# Fitting a nanobody to a Nocardia oxidoreductase

A loop tryptophan near the start of the chain is the landmark of this site on the target, a nitroreductase family deazaflavin-dependent oxidoreductase from Nocardia. The binder is a 124-residue nanobody.

Target sequence: MRAYRWSKGRVGGRLVGCPDARILLLDHVGAKSGVRRTSPLVYIEDGDMVAVAASKAGQPNHPAWFHNLTARPDTTIQLGPETRPVRARVASDAERERLWPKLVAVFPDFEFYQQQAGDRTIPVVILDRR

Starting nanobody: QVQLVESGGGSVQAGGSLRLSCAASGSTSSIFRMAWFRQAPGKGREGVAVIGPVIDYADAVKGRFTISQDNAKNTLYLQMNSLKPEDTAMYYCAAEGVNLDDDDDNNDDGFDYWGQGTQVTVSS

No experiments stand behind these structures or binding outcomes; all are predictions. Numbering runs sequentially along each chain, without an antibody scheme. Every change is made in the binder, and each variant is compared with the template, the best design so far.

## CDR1 and CDR3 at the hydrophobic patch

Does tryptophan in place of Phe32, with glutamine in place of Asp109, favour binding? Phe32, in CDR1, rests on target Lys8, Ile23, Leu25 and Pro40; Asp109, in CDR3, touches target Tyr4. The pair is predicted to disfavour binding, so the starting design remains the template. Trp32 keeps the hydrophobic contacts but loses target Lys8, and Gln109 finds no lasting partner. The larger ring may fit less well, though neither change is isolated.

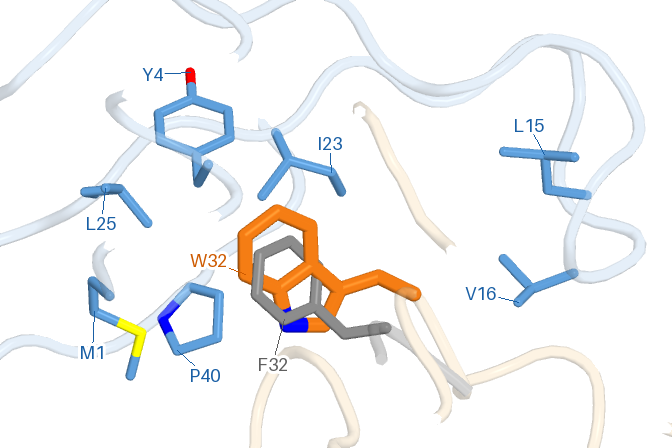
Tryptophan (orange) in place of Phe32 (gray), with target residues including Ile23, Leu25 and Pro40 in blue. The close-ups each come from a single predicted structure, whose polar contacts are dashed; the description keeps to bonds found in a majority of the models.

Does asparagine in place of Val98, with glycine in place of Asp109, give the target a stronger partner? Val98 nestles among target Leu15, Ile23, Pro40, Leu41 and Val42, while Asp109 meets target Tyr4. No, the predicted partner is far weaker. No reliable binding pose emerges. Burying a polar amide in this patch is plausibly costly, but the glycine could contribute.

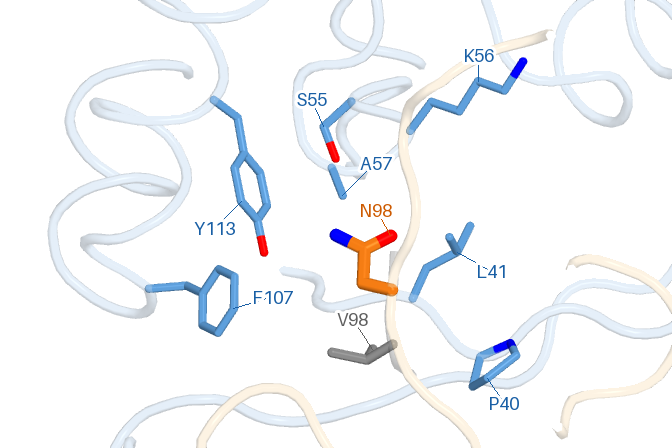
Asparagine in place of Val98, laid onto the template's pose near target Pro40, Leu41 and Phe107.

What is the net effect of leucine in place of Phe32, whose ring covers target Lys8, Ile23, Leu25 and Pro40? It is a large loss in predicted binding. The nanobody cannot be placed with confidence, which suggests that hydrophobicity alone cannot replace the broad, flat ring.

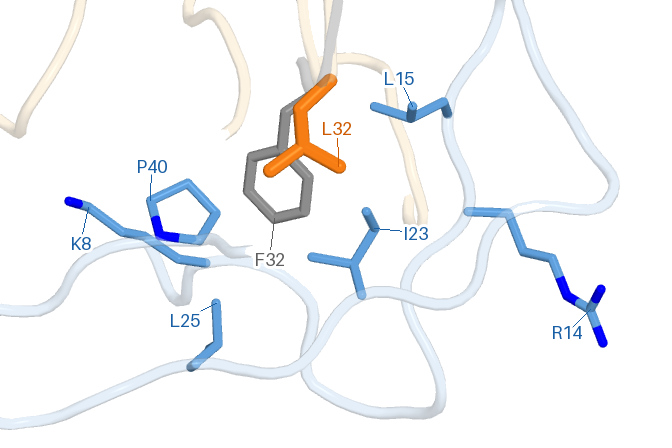
Leucine in place of Phe32, with target Lys8, Ile23, Leu25 and Pro40.

Does isoleucine in place of Phe32, on that same surface, favour binding? It strongly disfavours computed binding. The pose is again uncertain; a shorter, branched side chain probably cannot span the surface as the ring does.

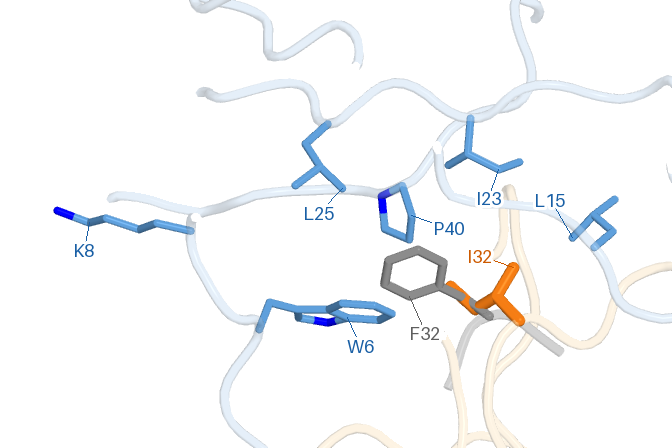
Isoleucine in place of Phe32, beside target Ile23, Leu25 and Pro40.

Does asparagine in place of Asp109, which touches target Tyr4, make a stronger partner? No, the prediction is a roughly equivalent one, and the template stays. Asn109 lies against target Arg5 instead, and the negative charge appears dispensable here.

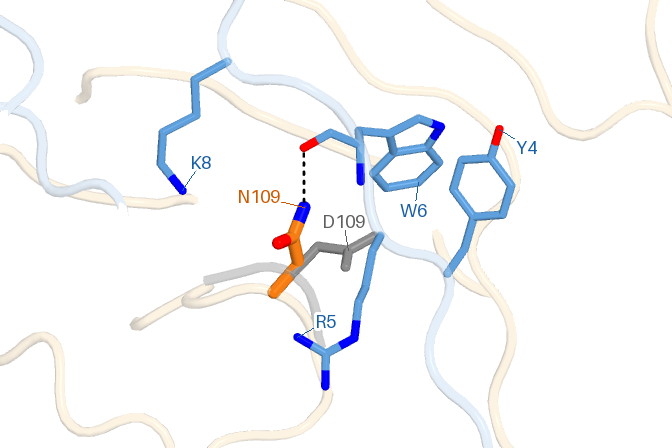
Asparagine in place of binder Asp109, near target Tyr4 and Arg5.

What is the net effect of tryptophan in place of Val50 and glutamate in place of Val98? Val50, in CDR2, touches the target's landmark Trp6, and Val98 occupies the hydrophobic patch. Modelled binding falls sharply. With no dependable pose, crowding at target Trp6 and burial of the new charge are both possible causes.

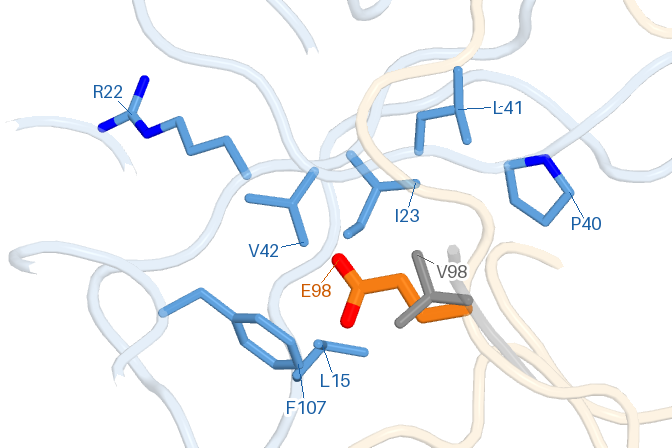
Glutamate in place of Val98, laid onto the template's pose among target Leu15, Ile23 and Val42.

Does leucine in place of Val98, amid target Leu15, Ile23 and Pro40 to Val42, favour or disfavour binding? It is predicted to do neither, and is not kept. Leu98 retains those contacts and reaches target Phe107, while binder Phe32 loses target Leu25. The patch seems to accept a slightly larger aliphatic group without rewarding it.

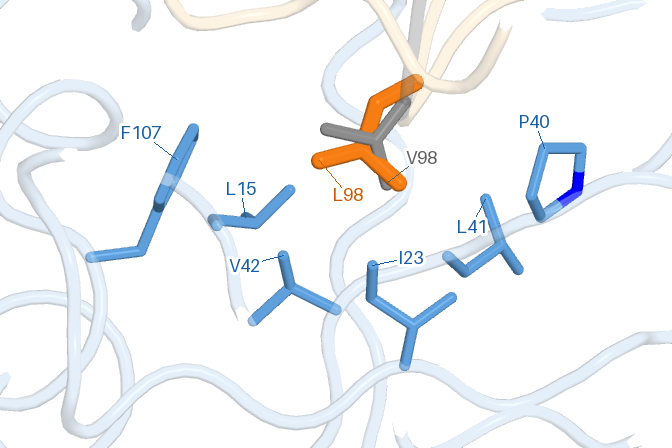
Leucine in place of Val98, with target Leu15, Ile23, Val42 and Phe107.

Does proline in place of Arg33, with glycine in place of Val98, make a stronger partner? Arg33 lies against the similarly charged target Lys8, and Val98 fills the patch. No, a far weaker one is predicted. The model offers no trustworthy placement. Glycine may leave a cavity and proline may distort CDR1, outweighing any relief from charge repulsion.

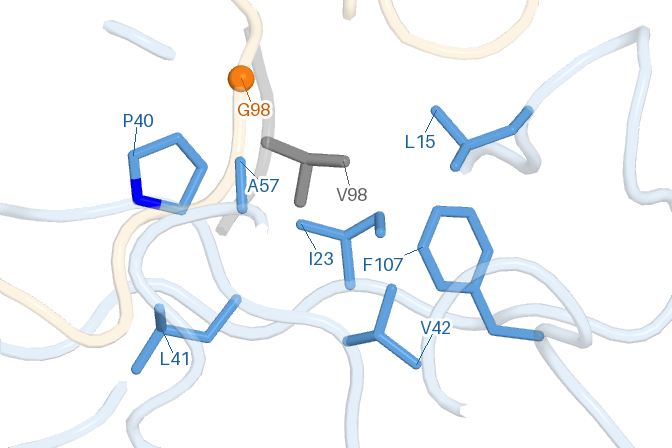
Glycine in place of Val98, laid onto the template's pose near target Ile23, Pro40 and Val42.

## The patch and its rim

What is the net effect of leucine in place of Val98 and aspartate in place of Asn99? Beside Val98 in the patch, Asn99 makes backbone-to-backbone hydrogen bonds with target Pro40, Lys56 and Ala57, bonds to the target's Val42 backbone, and touches its Val42 and Phe110. There is essentially no net effect on predicted binding, so neither is kept. Leu98 touches target Leu15, Ile23 and Pro40, while Asp99 keeps backbone bonds to target Pro40 and Lys56. Such bonds need no particular side chain, which may explain the tolerance.

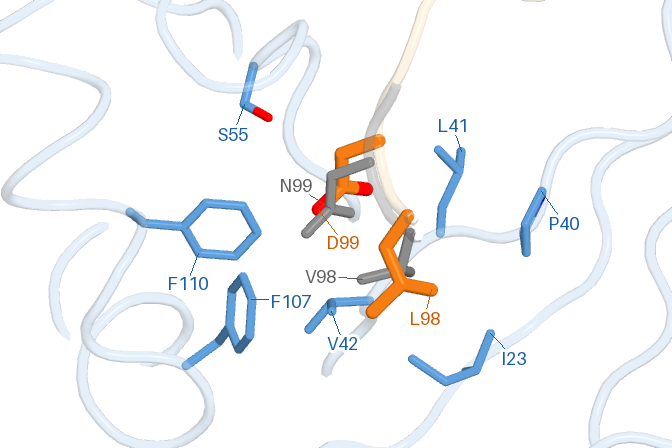
Aspartate in place of Asn99 and leucine in place of Val98, with target Pro40, Leu41 and Phe110.

Does leucine in place of Ser29, which touches target Gly17, favour or disfavour binding? In the model it does neither, and the template stands. Leu29 meets the same glycine, which probably offers a larger side chain little extra surface.

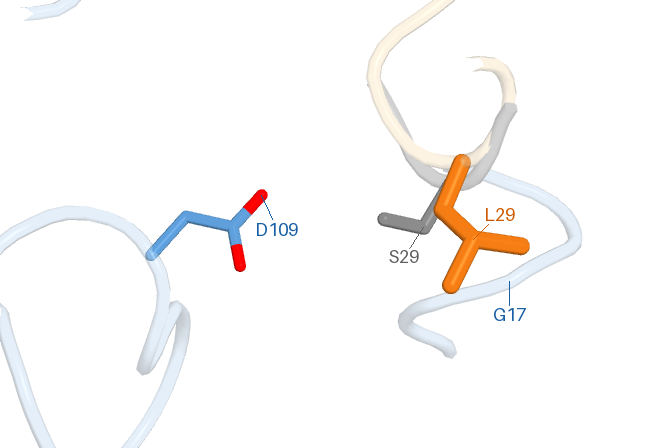
Leucine in place of Ser29, near target Gly17 and Asp109.

Does valine in place of Phe32, with tyrosine in place of Asp102, make a stronger partner? Phe32 covers target Ile23 and its neighbours, and Asp102 hydrogen-bonds to target Ser39. No, the computed partner is far weaker. Its pose is unresolved. Losing the ring could suffice, judging by the earlier aliphatic replacements, but the tyrosine's share is unknown.

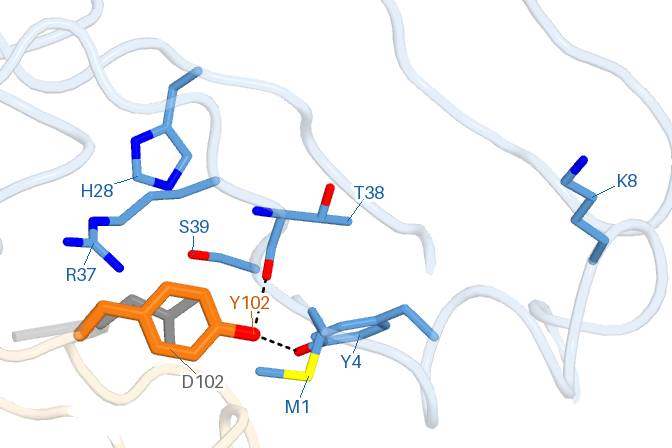
Tyrosine in place of Asp102, with target His28, Arg37 and Ser39.

What is the net effect of tyrosine in place of Val98, which spans target Leu15, Ile23 and Pro40 to Val42? A net loss in binding is predicted. Tyr98 misses target Leu41 and Val42, and binder Phe32 loses target Ile23, although binder Asp102 gains a hydrogen bond to target His28. The ring is probably too bulky to seat properly.

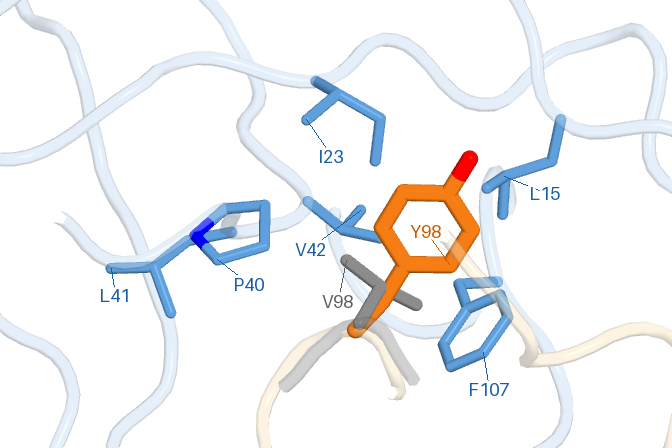
Tyrosine in place of Val98, among target Leu15, Ile23, Leu41 and Val42.

Does lysine in place of Phe32, against target Lys8, Ile23, Leu25 and Pro40, favour binding? It is expected to disfavour binding strongly. No convincing pose remains. Besides removing the ring, the change would presumably put a positive charge beside hydrophobic residues and another lysine.

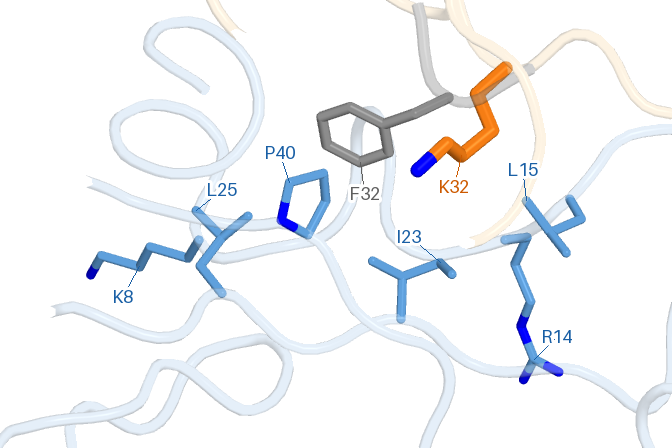
Lysine in place of Phe32, with target Lys8, Arg14 and Ile23.

Does arginine in place of Ser29, with tyrosine in place of Asn99, make a stronger partner? Ser29 touches target Gly17, while Asn99 bonds to the target backbone at Pro40, Val42, Lys56 and Ala57. No, the modelled partner is weaker. Arg29 forms a salt bridge with the target's Asp109, but of those hydrogen bonds Tyr99 keeps only the link to target Val42. The lost backbone pairing may outweigh the bridge.

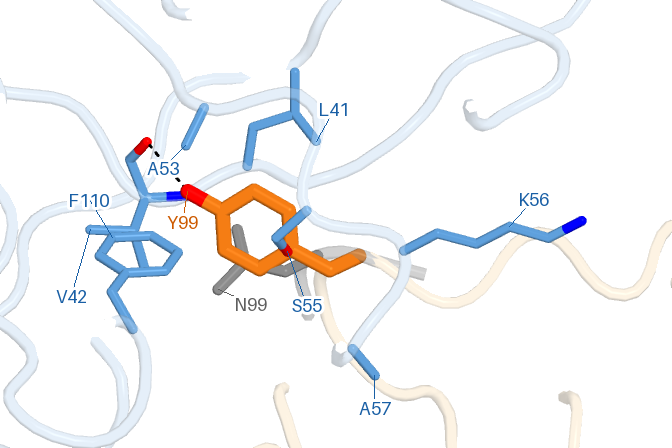
Tyrosine in place of Asn99, with target Val42, Lys56, Ala57 and Phe110.

What is the net effect of methionine in place of Asp56 and aspartate in place of Asn99? Asp56, in CDR2, rests on target Trp6, and Asn99 makes the backbone bonds just described. The result is a net loss in computed binding. Met56 touches target Trp6 and Ser7, and Asp99 still bonds to target Pro40 and Ala57. However, the pose shifts, parting binder Phe32 from target Lys8 and binder Phe37 from target Trp6. Since Asp99 is tolerated alongside Leu98, the methionine or this particular combination may be responsible.

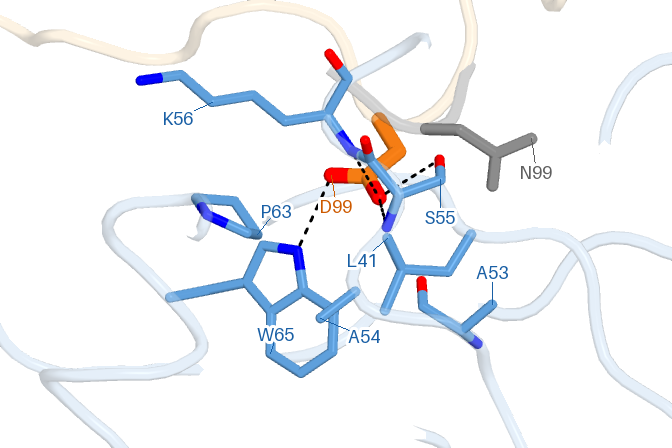
Aspartate in place of Asn99, near target Leu41, Ala53 and Lys56.

## The middle of CDR3

Does glycine in place of Leu100, which leans on target Ala57, favour binding? It does in the prediction, and this variant becomes the template. Gly100 merely grazes target Lys56, but its neighbours adjust. Binder Asn99 gains a hydrogen bond to the target's Ala53 backbone while losing the bond to its Lys56, and binder Asp102 reaches the backbone of target Trp65. Glycine's flexibility may let the loop settle more comfortably.

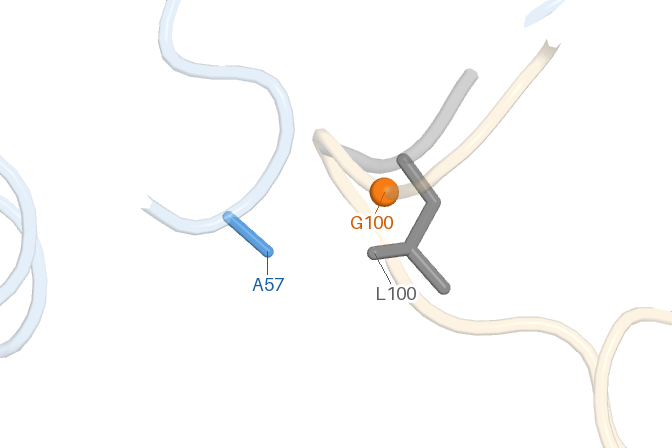
Glycine in place of Leu100, beside target Ala57.

Does serine in place of both Asp101 and Asp102 make a stronger partner? In this template, Asp101 brushes target Lys56 and Gln59, while Asp102 touches target Ala64 and bonds to the target backbone at Ala64 and Trp65. Yes, a stronger partner is predicted, and both changes are kept. Ser101 retains the light contacts, Ser102 has no consistent partner, and binder Asp105 gains a hydrogen bond to target Ser33. These contacts do not clearly explain the gain; reduced repulsion within a very acidic loop is one possibility, and neither serine can be credited alone.

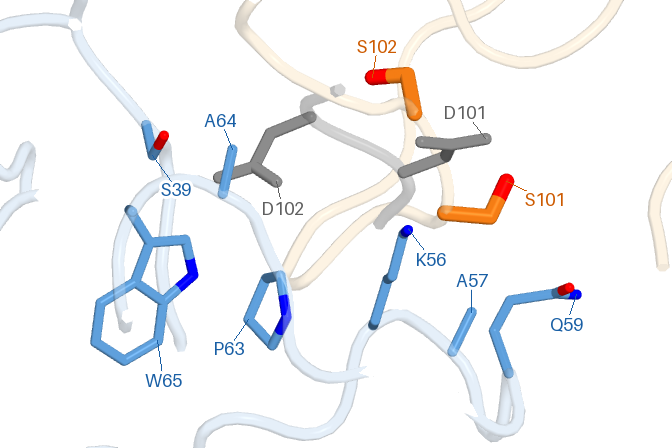
Serine in place of Asp101 and Asp102, with target Lys56, Gln59, Ala64 and Trp65.

## The whole interface

The best design carries Gly100, Ser101 and Ser102. It is predicted to bind better than the starting nanobody, with moderate confidence in its interface.

Final nanobody: QVQLVESGGGSVQAGGSLRLSCAASGSTSSIFRMAWFRQAPGKGREGVAVIGPVIDYADAVKGRFTISQDNAKNTLYLQMNSLKPEDTAMYYCAAEGVNGSSDDDNNDDGFDYWGQGTQVTVSS

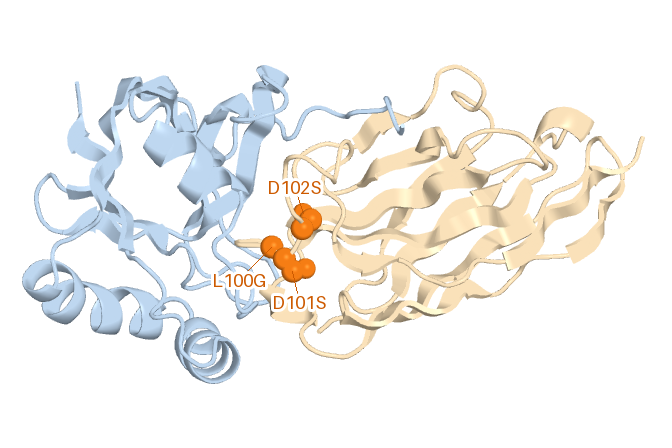
The final complex, with the target pale blue, the binder pale orange and the side chains that differ from the start as orange spheres.

The predictions favour a binder that covers the target's hydrophobic patch with phenylalanine at position 32 and a modest aliphatic side chain, valine or leucine, at 98. Position 99 suits a compact polar residue such as asparagine that preserves pairing with the target backbone. Around this core, binder Phe37, Val50 and Asp56 cradle target Trp6, and binder Glu96 forms a salt bridge with target Lys8, though no variant isolates their contributions. Binder positions 100 to 102 fare better with small, uncharged residues.

The predictions argue against aliphatic or positively charged replacements at binder position 32 and a bulky ring at 98. Less certainly, because the evidence comes from paired changes, they also discourage tryptophan at 32 or 50, tyrosine at 99, and glycine or a polar or charged side chain at 98.